Side-chain requirements of an antibody Fv against a bacterial nucleotidyl transferase domain

The target is a bacterial polymerase nucleotidyl transferase domain-containing protein: MSVEEIKQSIAPILERNDVSFAGVFGSSARGENQPDSDLDLLVRFDTPKGLFALAGLQRELAERLRRDVDLVTEGALHPLMKPKVMRDLKVIYGE

The starting design is an antibody Fv: VH: EVQLVESGGGLVKPGGSLKLSCAASGFTKNWGYMSWVRQTPEKRLEWVAMISSSGRQTYYPDSVKGRFTISRDNAKNTLYLQMSSLRSEDTAMYYCARLDSYSLRVYWGQGTLVTVSS VL: DIQMTQSPASQSASLGESVTITCLASQTISDDLAWYQQKPGKSPQLLIYAADKLADGVPSRFSGSGSGTKFSFKISSLQAEDFVSYYCQQNLFLPYTFGGGTKLEIK

Predicted complex (target, then binder):
């Protein structure tokens, strides 16, 4: 599934879960992923989301895409990893 | 059968170090956050670390930040907690916990005891 | 950090009675509040998440309510196995924090 196909498939899910921004990074963004690898998705929310809400979003995305999703927020990125993530980032939702 | 088993606890002097392990089995997917939660002798529960499924995100309260490091090896289905500069207030039963994104169940291990004493 | 004030610290009750336990948050946590049960010598087990949603397999005699800063947990028609300890936890803002616990004793 291409980055463009991912964008079209999950946009409704992101919208109803108050996601203001999403981008694909890691091996999927570089085209190096295998079919069963986790999708690395960076997200930002309009309002804070609790642990169980995040788990629910992760499950909904994984079911739609039929693959594991590693859901990452900007505030949760280790500072040493942030430049690498942003370098690889392909924005798929919001700005 | 889903199972989490902690190991590596023991008696250590203040200022010492220990590495805890949590072996996971019976999970079909390596999804969801995993955590270390400790219970003090006074029975207070304290969340002390959390890690994302990829291992790229880690979270700590100020009480342990800089002293504890959570990590995971997904090939071995094992979660770790490296503890250093241990203090008497770190004495607790340490539990490994996993929130399964599919069932929304929280799985716990049996705990491993860490005692920090002179 | 969000302080969770859980009361009472201990409660005595008889079989078949109902009990209510409360948790107060030092700031709003929406409905991001969980309730755990802990039997002696065992790890905690999730009973309720999102303030009022029963975890899978949890008997309907357990219920939760509340939002914002004040939350209640009720056990209706107490069974012998219910005389154990209970904890609330907020899980909206890191660090996630627990209430001080309530020990329920049979009398």
């Amino acid at each position: 599934m291409s980055v463009e196909e991912i964008k079209q498939s999950i946009a409704p899910i992101l919208e109803r879960n108050d996601v203001s921004f999403a981008g694909v990074f890691g091996s999927s963004a570089r085209g190096e992923n295998q079919p069963d690898s986790d999708l690395d998705l960076l997200v930002r929310f309009d309002t804070p989301k609790g642990l169980f809400a995040l788990a629910g979003l992760q499950r909904e995305l994984a079911e739609r895409l039929r693959r594991d999703v590693d859901l990452v927020t900007e505030g949760a990125l280790h500072p040493l990893m942030k430049p690498k993530v942003m370098r690889d980032l392909k924005v798929i939702y919001g700005e | 059968e889903v199972q989490l088993v902690e190991s590596g606890g023991g008696l250590v002097k203040p200022g010492g170090s220990l590495k805890l392990s949590c072996a996971a089995s019976g999970f079909t997917k390596n999804w969801g956050y995993m955590s270390w939660v400790r219970q003090t002798p006074e029975k207070r529960l304290e969340w002390v670390a959390m890690i994302s499924s990829s291992g790229r995100q880690t979270y700590y309260p100020d009480s342990v930040k800089g002293r504890f490091t959570i990590s995971r090896d997904n090939a071995k289905n094992t979660l770790y907690l490296q503890m250093s500069s241990l203090r008497s207030e770190d004495t607790a039963m340490y539990y490994c916990a996993r929130l399964d994104s599919y069932s929304l169940r929280v799985y716990w291990g049996q705990g491993t005891l860490v005692t920090v004493s002179s | 950090d969000i302080q969770m004030t859980q009361s009472p610290a201990s409660q005595s009750a008889s079989l078949g009675e109902s009990v209510t336990i409360t948790c107060l948050a030092s700031q709003t946590i929406s409905d991001d509040l969980a309730w755990y049960q802990q039997k002696p010598g065992k790890s905690p087990q999730l009973l309720i998440y999102a303030a009022d949603k029963l975890a899978d397999g949890v008997p309907s005699r357990f219920s939760g309510s509340g939002s914002g800063t004040k939350f209640s947990f009720k056990i209706s028609s107490l069974q012998a196995e219910d005389f154990v300890s209970y904890y609330c936890q907020q899980n909206l803002f890191l660090p996630y924090t627990f209430g001080g616990g309530t020990k329920l004793e049979i009398k």

The site combines a hydrophobic helical patch (Leu51, Phe52, Ala55), the polar Gln58 and Arg59, and an acidic region around Asp40, Asp68 and Asp70. Initially, VH CDR3 and VL surround the patch, while VH CDR1 and CDR2 meet the acidic region. Residues marked VH or VL belong to the binder and all others to the target, numbered sequentially along each chain. All structures and binding effects are computed rather than measured, and may be mistaken.

1. Incorporating VH S53T/L99V/L104I is predicted to reduce affinity relative to the starting design. The shorter VH Val99 keeps Leu51 and Phe52 but no longer reaches Ala55, and VH Ile104 makes no lasting contact. VH Thr53 takes over the hydrogen bond to Gln58 from VH Ser101. Thinner coverage of the helix may explain the loss.

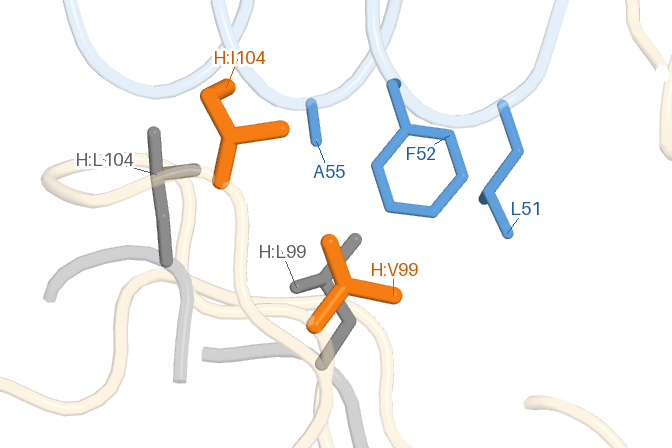
VH L99V/L104I beside Leu51, Phe52 and Ala55, with old side chains gray, new ones orange and target residues blue. Dashes in these pictures mark polar contacts in a single prediction; the text goes by what most predictions agree on, which may be fewer bonds.

2. The next candidate is VH S54K/Y102L with VL Y96R, and its computed binding is weaker than that of the starting design. VH Lys54 exchanges a hydrogen bond to Asp70 for salt bridges with Asp38 and Asp40. However, VH Leu102 loses the tyrosine's packing against Arg59 and Glu63, and VL Arg96 places a charge against hydrophobic Leu51, either of which could outweigh the bridges.

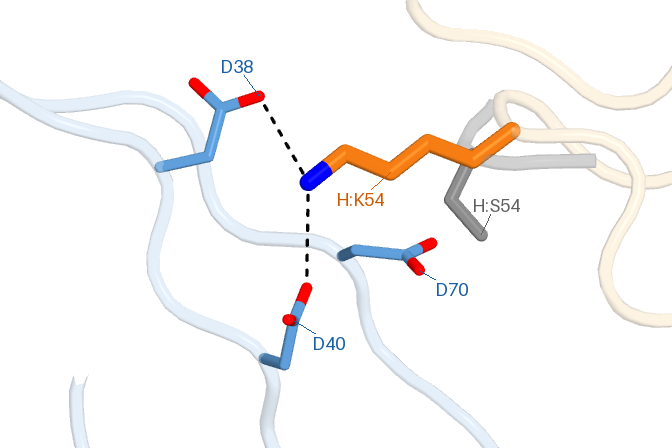
VH S54K with Asp38, Asp40 and Asp70.

3. The predicted outcome of VH R56K/S101E with VL F93E is a loss of binding. VH Lys56 keeps the salt bridge to Asp40 but not that to Asp70, and VL Glu93 gives up the ring's contact with Pro48. VH Glu101 preserves the serine's contacts, including the hydrogen bond to Gln58.

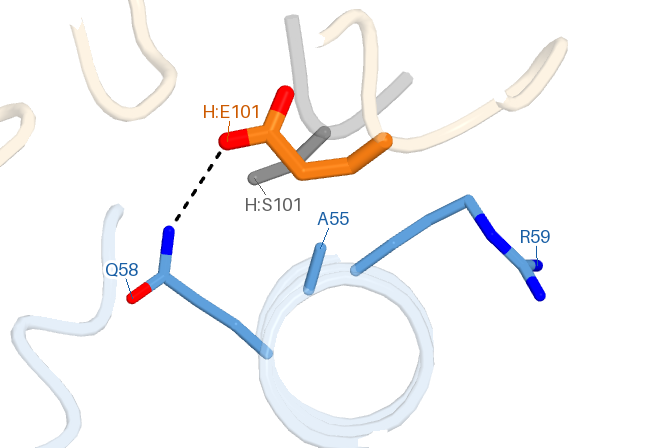
VH S101E with Ala55, Gln58 and Arg59.

4. Modeled here is VH N30Y/R56F/T58I, which appears to enhance binding. VH Phe56 abandons the salt bridges to Asp40 and Asp70 and settles against Phe25 and Met81, while VH Tyr30 reaches Ala62 and VH Ile58 grazes Ala76. Burying nonpolar surface may be worth more here than pairing charges that water already solvates well. This candidate becomes the best design so far.

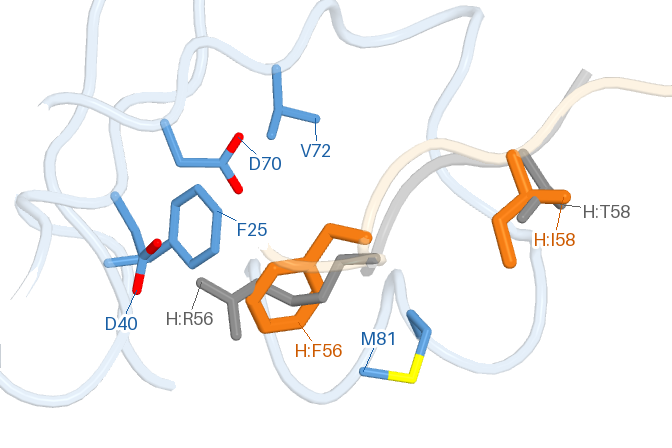
VH R56F/T58I with Phe25, Asp40, Asp70 and Met81.

5. For binding, VH Y30M/F56N/S101Q is predicted to be harmful. VH Met30 leaves Ala62, the small, polar VH Asn56 loses the packing against Phe25 and Met81, and VH Gln101 lacks the hydrogen bond to Gln58. The cost cannot be apportioned among the three.

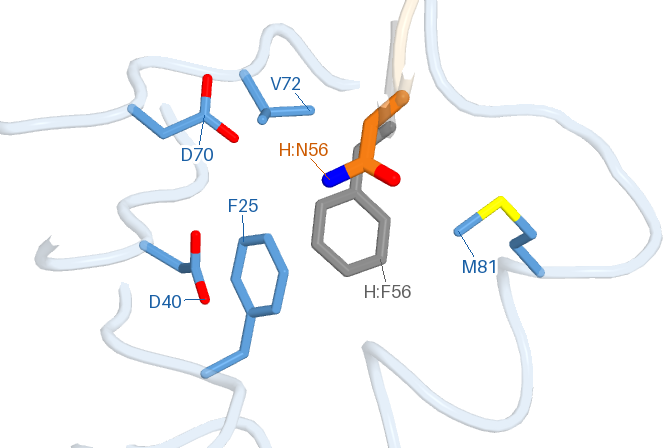
VH F56N with Phe25, Asp70, Val72 and Met81.

6. Introducing VH K29R/S53A/S101R/L104A is expected to lower affinity. VH Arg29 gains a salt bridge to Asp68, but replacing the two serines removes their hydrogen bonds to Asp70 and Gln58. Neither VH Arg101 nor VH Ala104 retains contact with Ala55, so the added charge pair seems insufficient compensation.

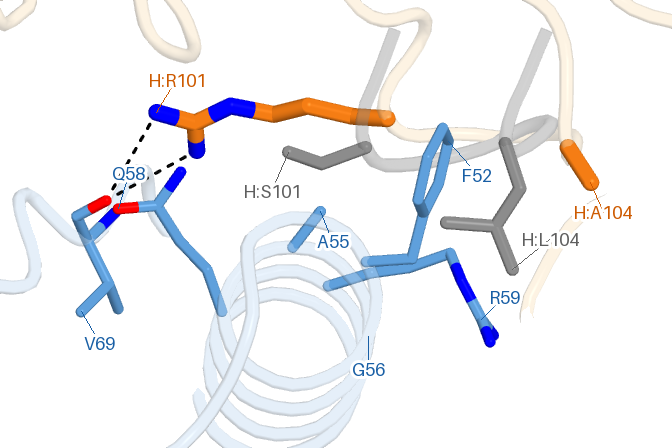
VH S101R/L104A with Ala55, Gln58 and Arg59.

7. The candidate assessed next is VH Y30N/S54R with VL L33V, and its predicted binding is on par with the best design so far. VH Arg54 replaces a hydrogen bond to Asp70 with salt bridges to Asp40 and Asp70, while VH Asn30 trades packing against Ala62 for a backbone hydrogen bond to Asp68. VL Val33 lies outside the interface. Gains and losses may cancel, and the substitutions are not kept.

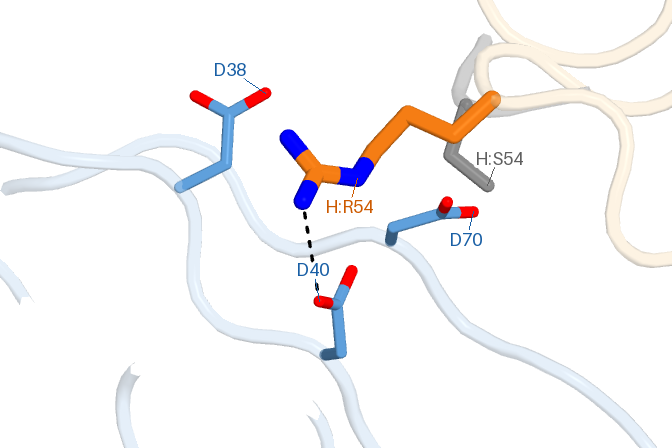
VH S54R with Asp38, Asp40 and Asp70.

8. The computed outcome of VH Y30N/W31G with VL L33V/F93R is essentially no change in binding. Three aromatic side chains disappear, along with their packing against Ala62, Asp68 and Pro48. These contacts may be dispensable, or a new hydrogen bond from VH Tyr102 to Asp68 may compensate. The best design so far stands.

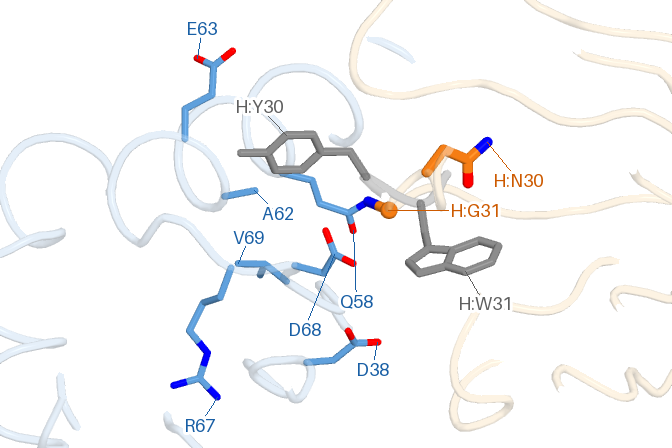
VH Y30N/W31G with Gln58, Ala62 and Asp68.

9. When modeled, VH S54Y/S101F with VL L92W appears to impair binding severely. VH Phe101 lies against Ala55 and Gln58 but cannot supply the serine's hydrogen bond. VH Tyr54 bonds to Asp38 instead of Asp70, which also loses its bond from VH Ser53, and VH Leu99 leaves Ala55. VL Trp92 keeps the leucine's contacts, so suspicion falls on the two rings that replace serines.

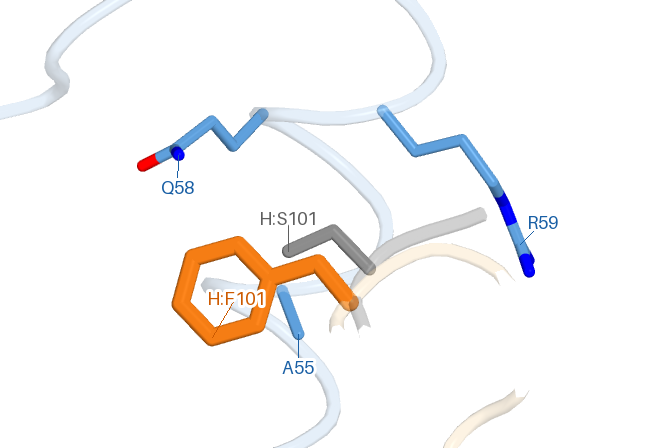
VH S101F with Ala55, Gln58 and Arg59.

10. For predicted binding, VH K29R/S53L with VL N91T/F93S is inconsequential, and it is not carried forward. VH Leu53 exchanges the hydrogen bond to Asp70 for contact with Asp38, VH Arg29 only brushes Asp68, and VL Ser93 leaves Pro48. VL Thr91 loses packing against Leu51 but preserves the main-chain hydrogen bond to it, which may matter more.

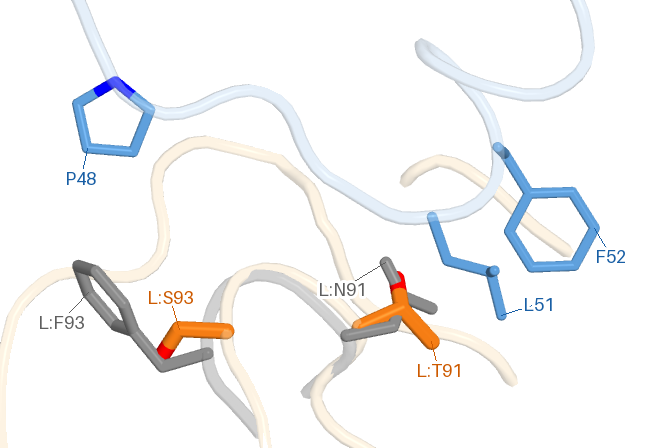
VL N91T/F93S with Pro48, Leu51 and Phe52.

11. Incorporating VH K29Q/S101H with VL N91M is predicted to reduce affinity. VH His101 still bonds to Gln58, VL Met91 retains the contacts with Leu51 and Phe52, and VH Gln29 remains marginal. The contacts do not explain this loss.

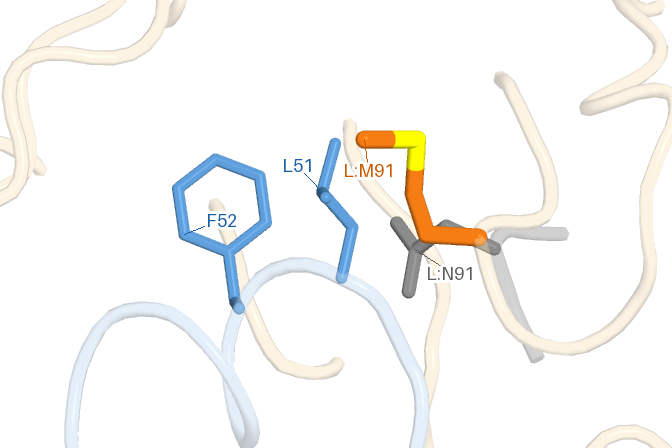
VL N91M with Leu51 and Phe52.

12. Under assessment here is VH Y30F/Y33F/S53P with VL N91T, whose computed binding roughly matches the best design so far without displacing it. VH Phe30 leaves Ala62, VH Phe33 leaves Leu51, and VH Pro53 touches Asp70 without a hydrogen bond. These losses seem tolerable, and VL Thr91 again holds the backbone of Leu51.

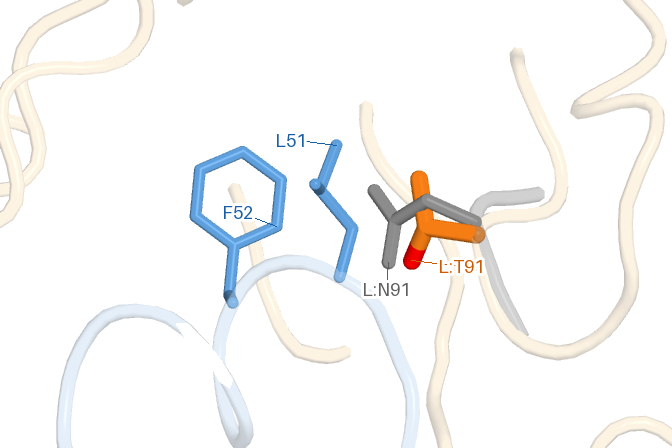
VL N91T with Leu51 and Phe52.

13. The predicted outcome of VH S101Q with VL D32E/N91Q/Y96N is a large loss of binding. VH Gln101 again lacks the bond to Gln58, and neither VL Gln91 nor VL Asn96 maintains close packing against Leu51. VL Glu32 moves onto Gly50, but this probably does little to offset uncovering the leucine.

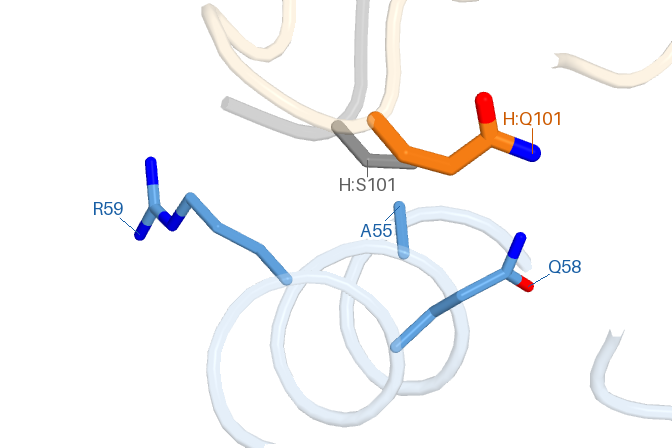
VH S101Q with Ala55, Gln58 and Arg59.

14. Modeled in this case is VH I58V/S101N with VL Y49N/N91F, which appears to weaken binding greatly. VH Asn101 loses the bond to Gln58, whereas VH Val58 gains contact with His78. VL Asn49 and VL Phe91 keep their predecessors' partners, although asparagine presumably covers Phe52 less well than tyrosine. The contacts only partly explain so large an effect.

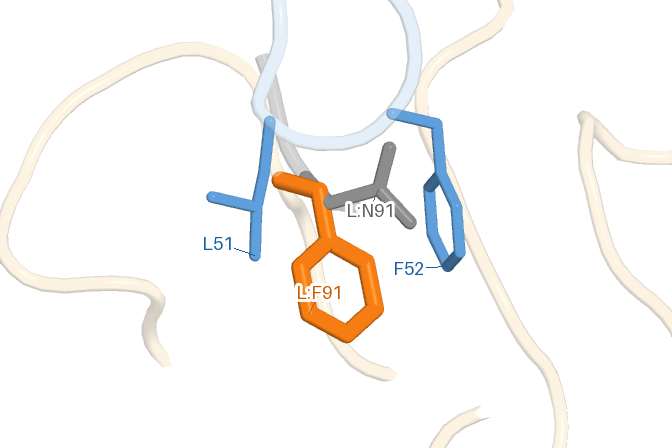
VL N91F with Leu51 and Phe52.

15. For binding, VH Y30F/Y33F with VL N91D/F93Y is computed to be neutral, and it is not retained. The two new phenylalanines again loosen contact with Ala62 and Leu51, perhaps offset by a salt bridge from VH Lys29 to Asp68. VL Asp91, similar in shape to asparagine, reproduces its contacts, and VL Tyr93 stays on Pro48.

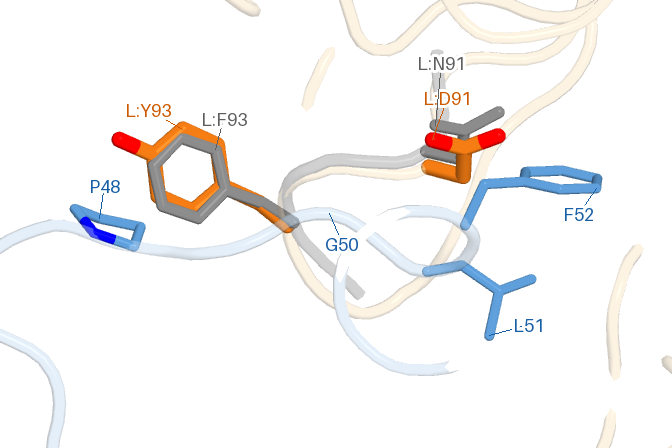
VL N91D/F93Y with Pro48, Leu51 and Phe52.

16. Introducing VH G32F/M34S/F56L with VL N91D is predicted to boost affinity. Where glycine made no contact, VH Phe32 lies against Leu51, Leu54, Ala55 and Gln58. VH Leu56 keeps Phe25 and Met81 and adds a main-chain hydrogen bond to His78. VH Ser34 is off the interface and VL Asp91 preserves existing contacts. The new ring on the hydrophobic helix is a likely contributor, though it is not tested alone. This candidate becomes the best design so far.

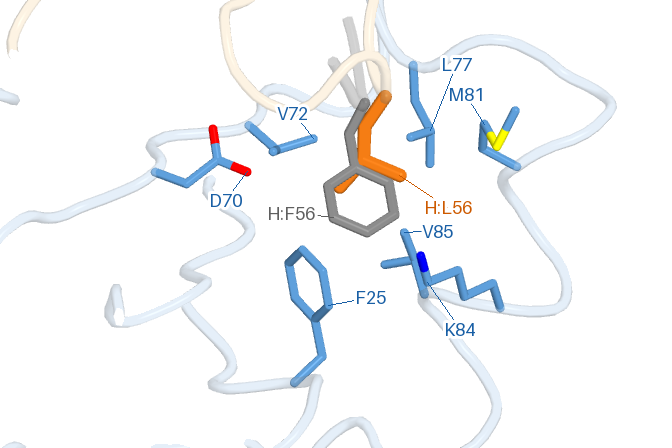
VH F56L with Phe25, Val72, Met81 and Val85.

17. The candidate assessed here is VH S52G/S54R/L56F, and its predicted binding is stronger than that of the best design so far. VH Arg54 trades the hydrogen bond to Asp70 for salt bridges with Asp38 and Asp40. VH Phe56 keeps the leucine's contacts and extends to Val72 and Val85, while VH Tyr30 gains Asp38 and Val69. VH Gly52 makes no contact but may let the loop adjust. Since the same arginine accompanies no gain in candidate 7, any benefit from it may depend on context. All three substitutions are kept.

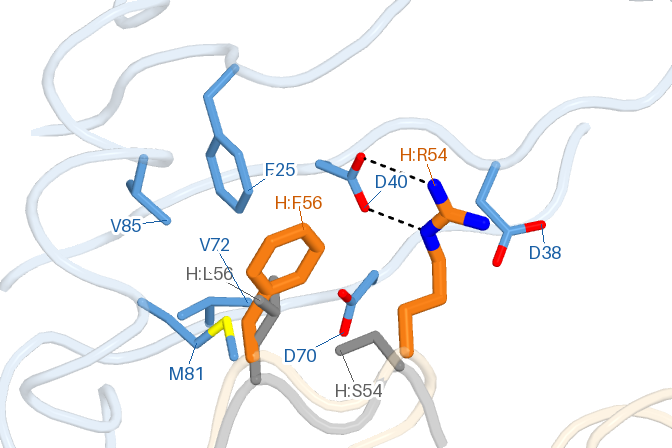
VH S54R/L56F with Phe25, Asp38, Asp40, Val72, Met81 and Val85.

Candidate 17 is the best overall, with predicted binding far stronger than at the start and a confidently modeled interface. It carries VH N30Y/G32F/M34S/S52G/S54R/R56F/T58I and VL N91D.

Its sequence is: VH: EVQLVESGGGLVKPGGSLKLSCAASGFTKYWFYSSWVRQTPEKRLEWVAMIGSRGFQIYYPDSVKGRFTISRDNAKNTLYLQMSSLRSEDTAMYYCARLDSYSLRVYWGQGTLVTVSS VL: DIQMTQSPASQSASLGESVTITCLASQTISDDLAWYQQKPGKSPQLLIYAADKLADGVPSRFSGSGSGTKFSFKISSLQAEDFVSYYCQQDLFLPYTFGGGTKLEIK

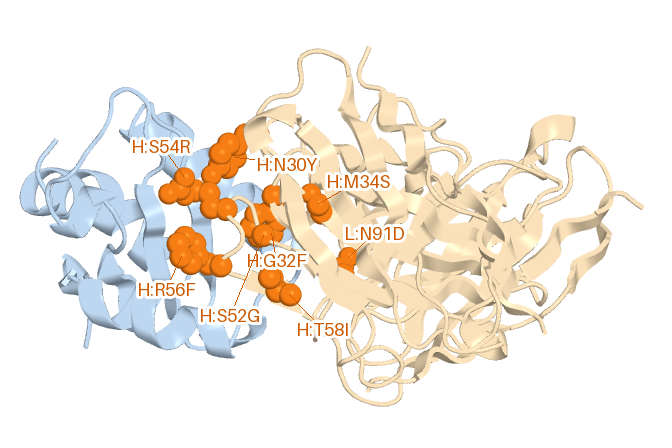
The final complex, with the target pale blue, the binder pale orange and side chains that differ from the start as orange spheres.

Because substitutions always come in groups, the preferences of single positions are inferred. The predictions favor nonpolar coverage of two patches. The helical patch at Leu51, Phe52 and Ala55 takes aromatic and aliphatic side chains, notably VH Phe32, VH Leu99, VL Tyr49 and VL Tyr96. The patch at Phe25 and Met81 takes phenylalanine or leucine at VH 56, and arginine at VH 54 can then serve the neighboring aspartates.

The predictions also favor two compact polar residues: serine at VH 101, bonded to Gln58, and asparagine, aspartate or threonine at VL 91, whose main chain holds Leu51. VH 53 and VL 93 appear more permissive. Larger residues at VH 101 are best avoided, since every candidate carrying one has weaker predicted binding, even when the Gln58 bond survives. Larger residues at VL 91 are also suspect, but occur only alongside changes at VH 101. Finally, the predictions disfavor exchanging the rings at VH 56, VL 49 and VL 96 for small polar or charged side chains, and added salt bridges do not reliably repay lost packing.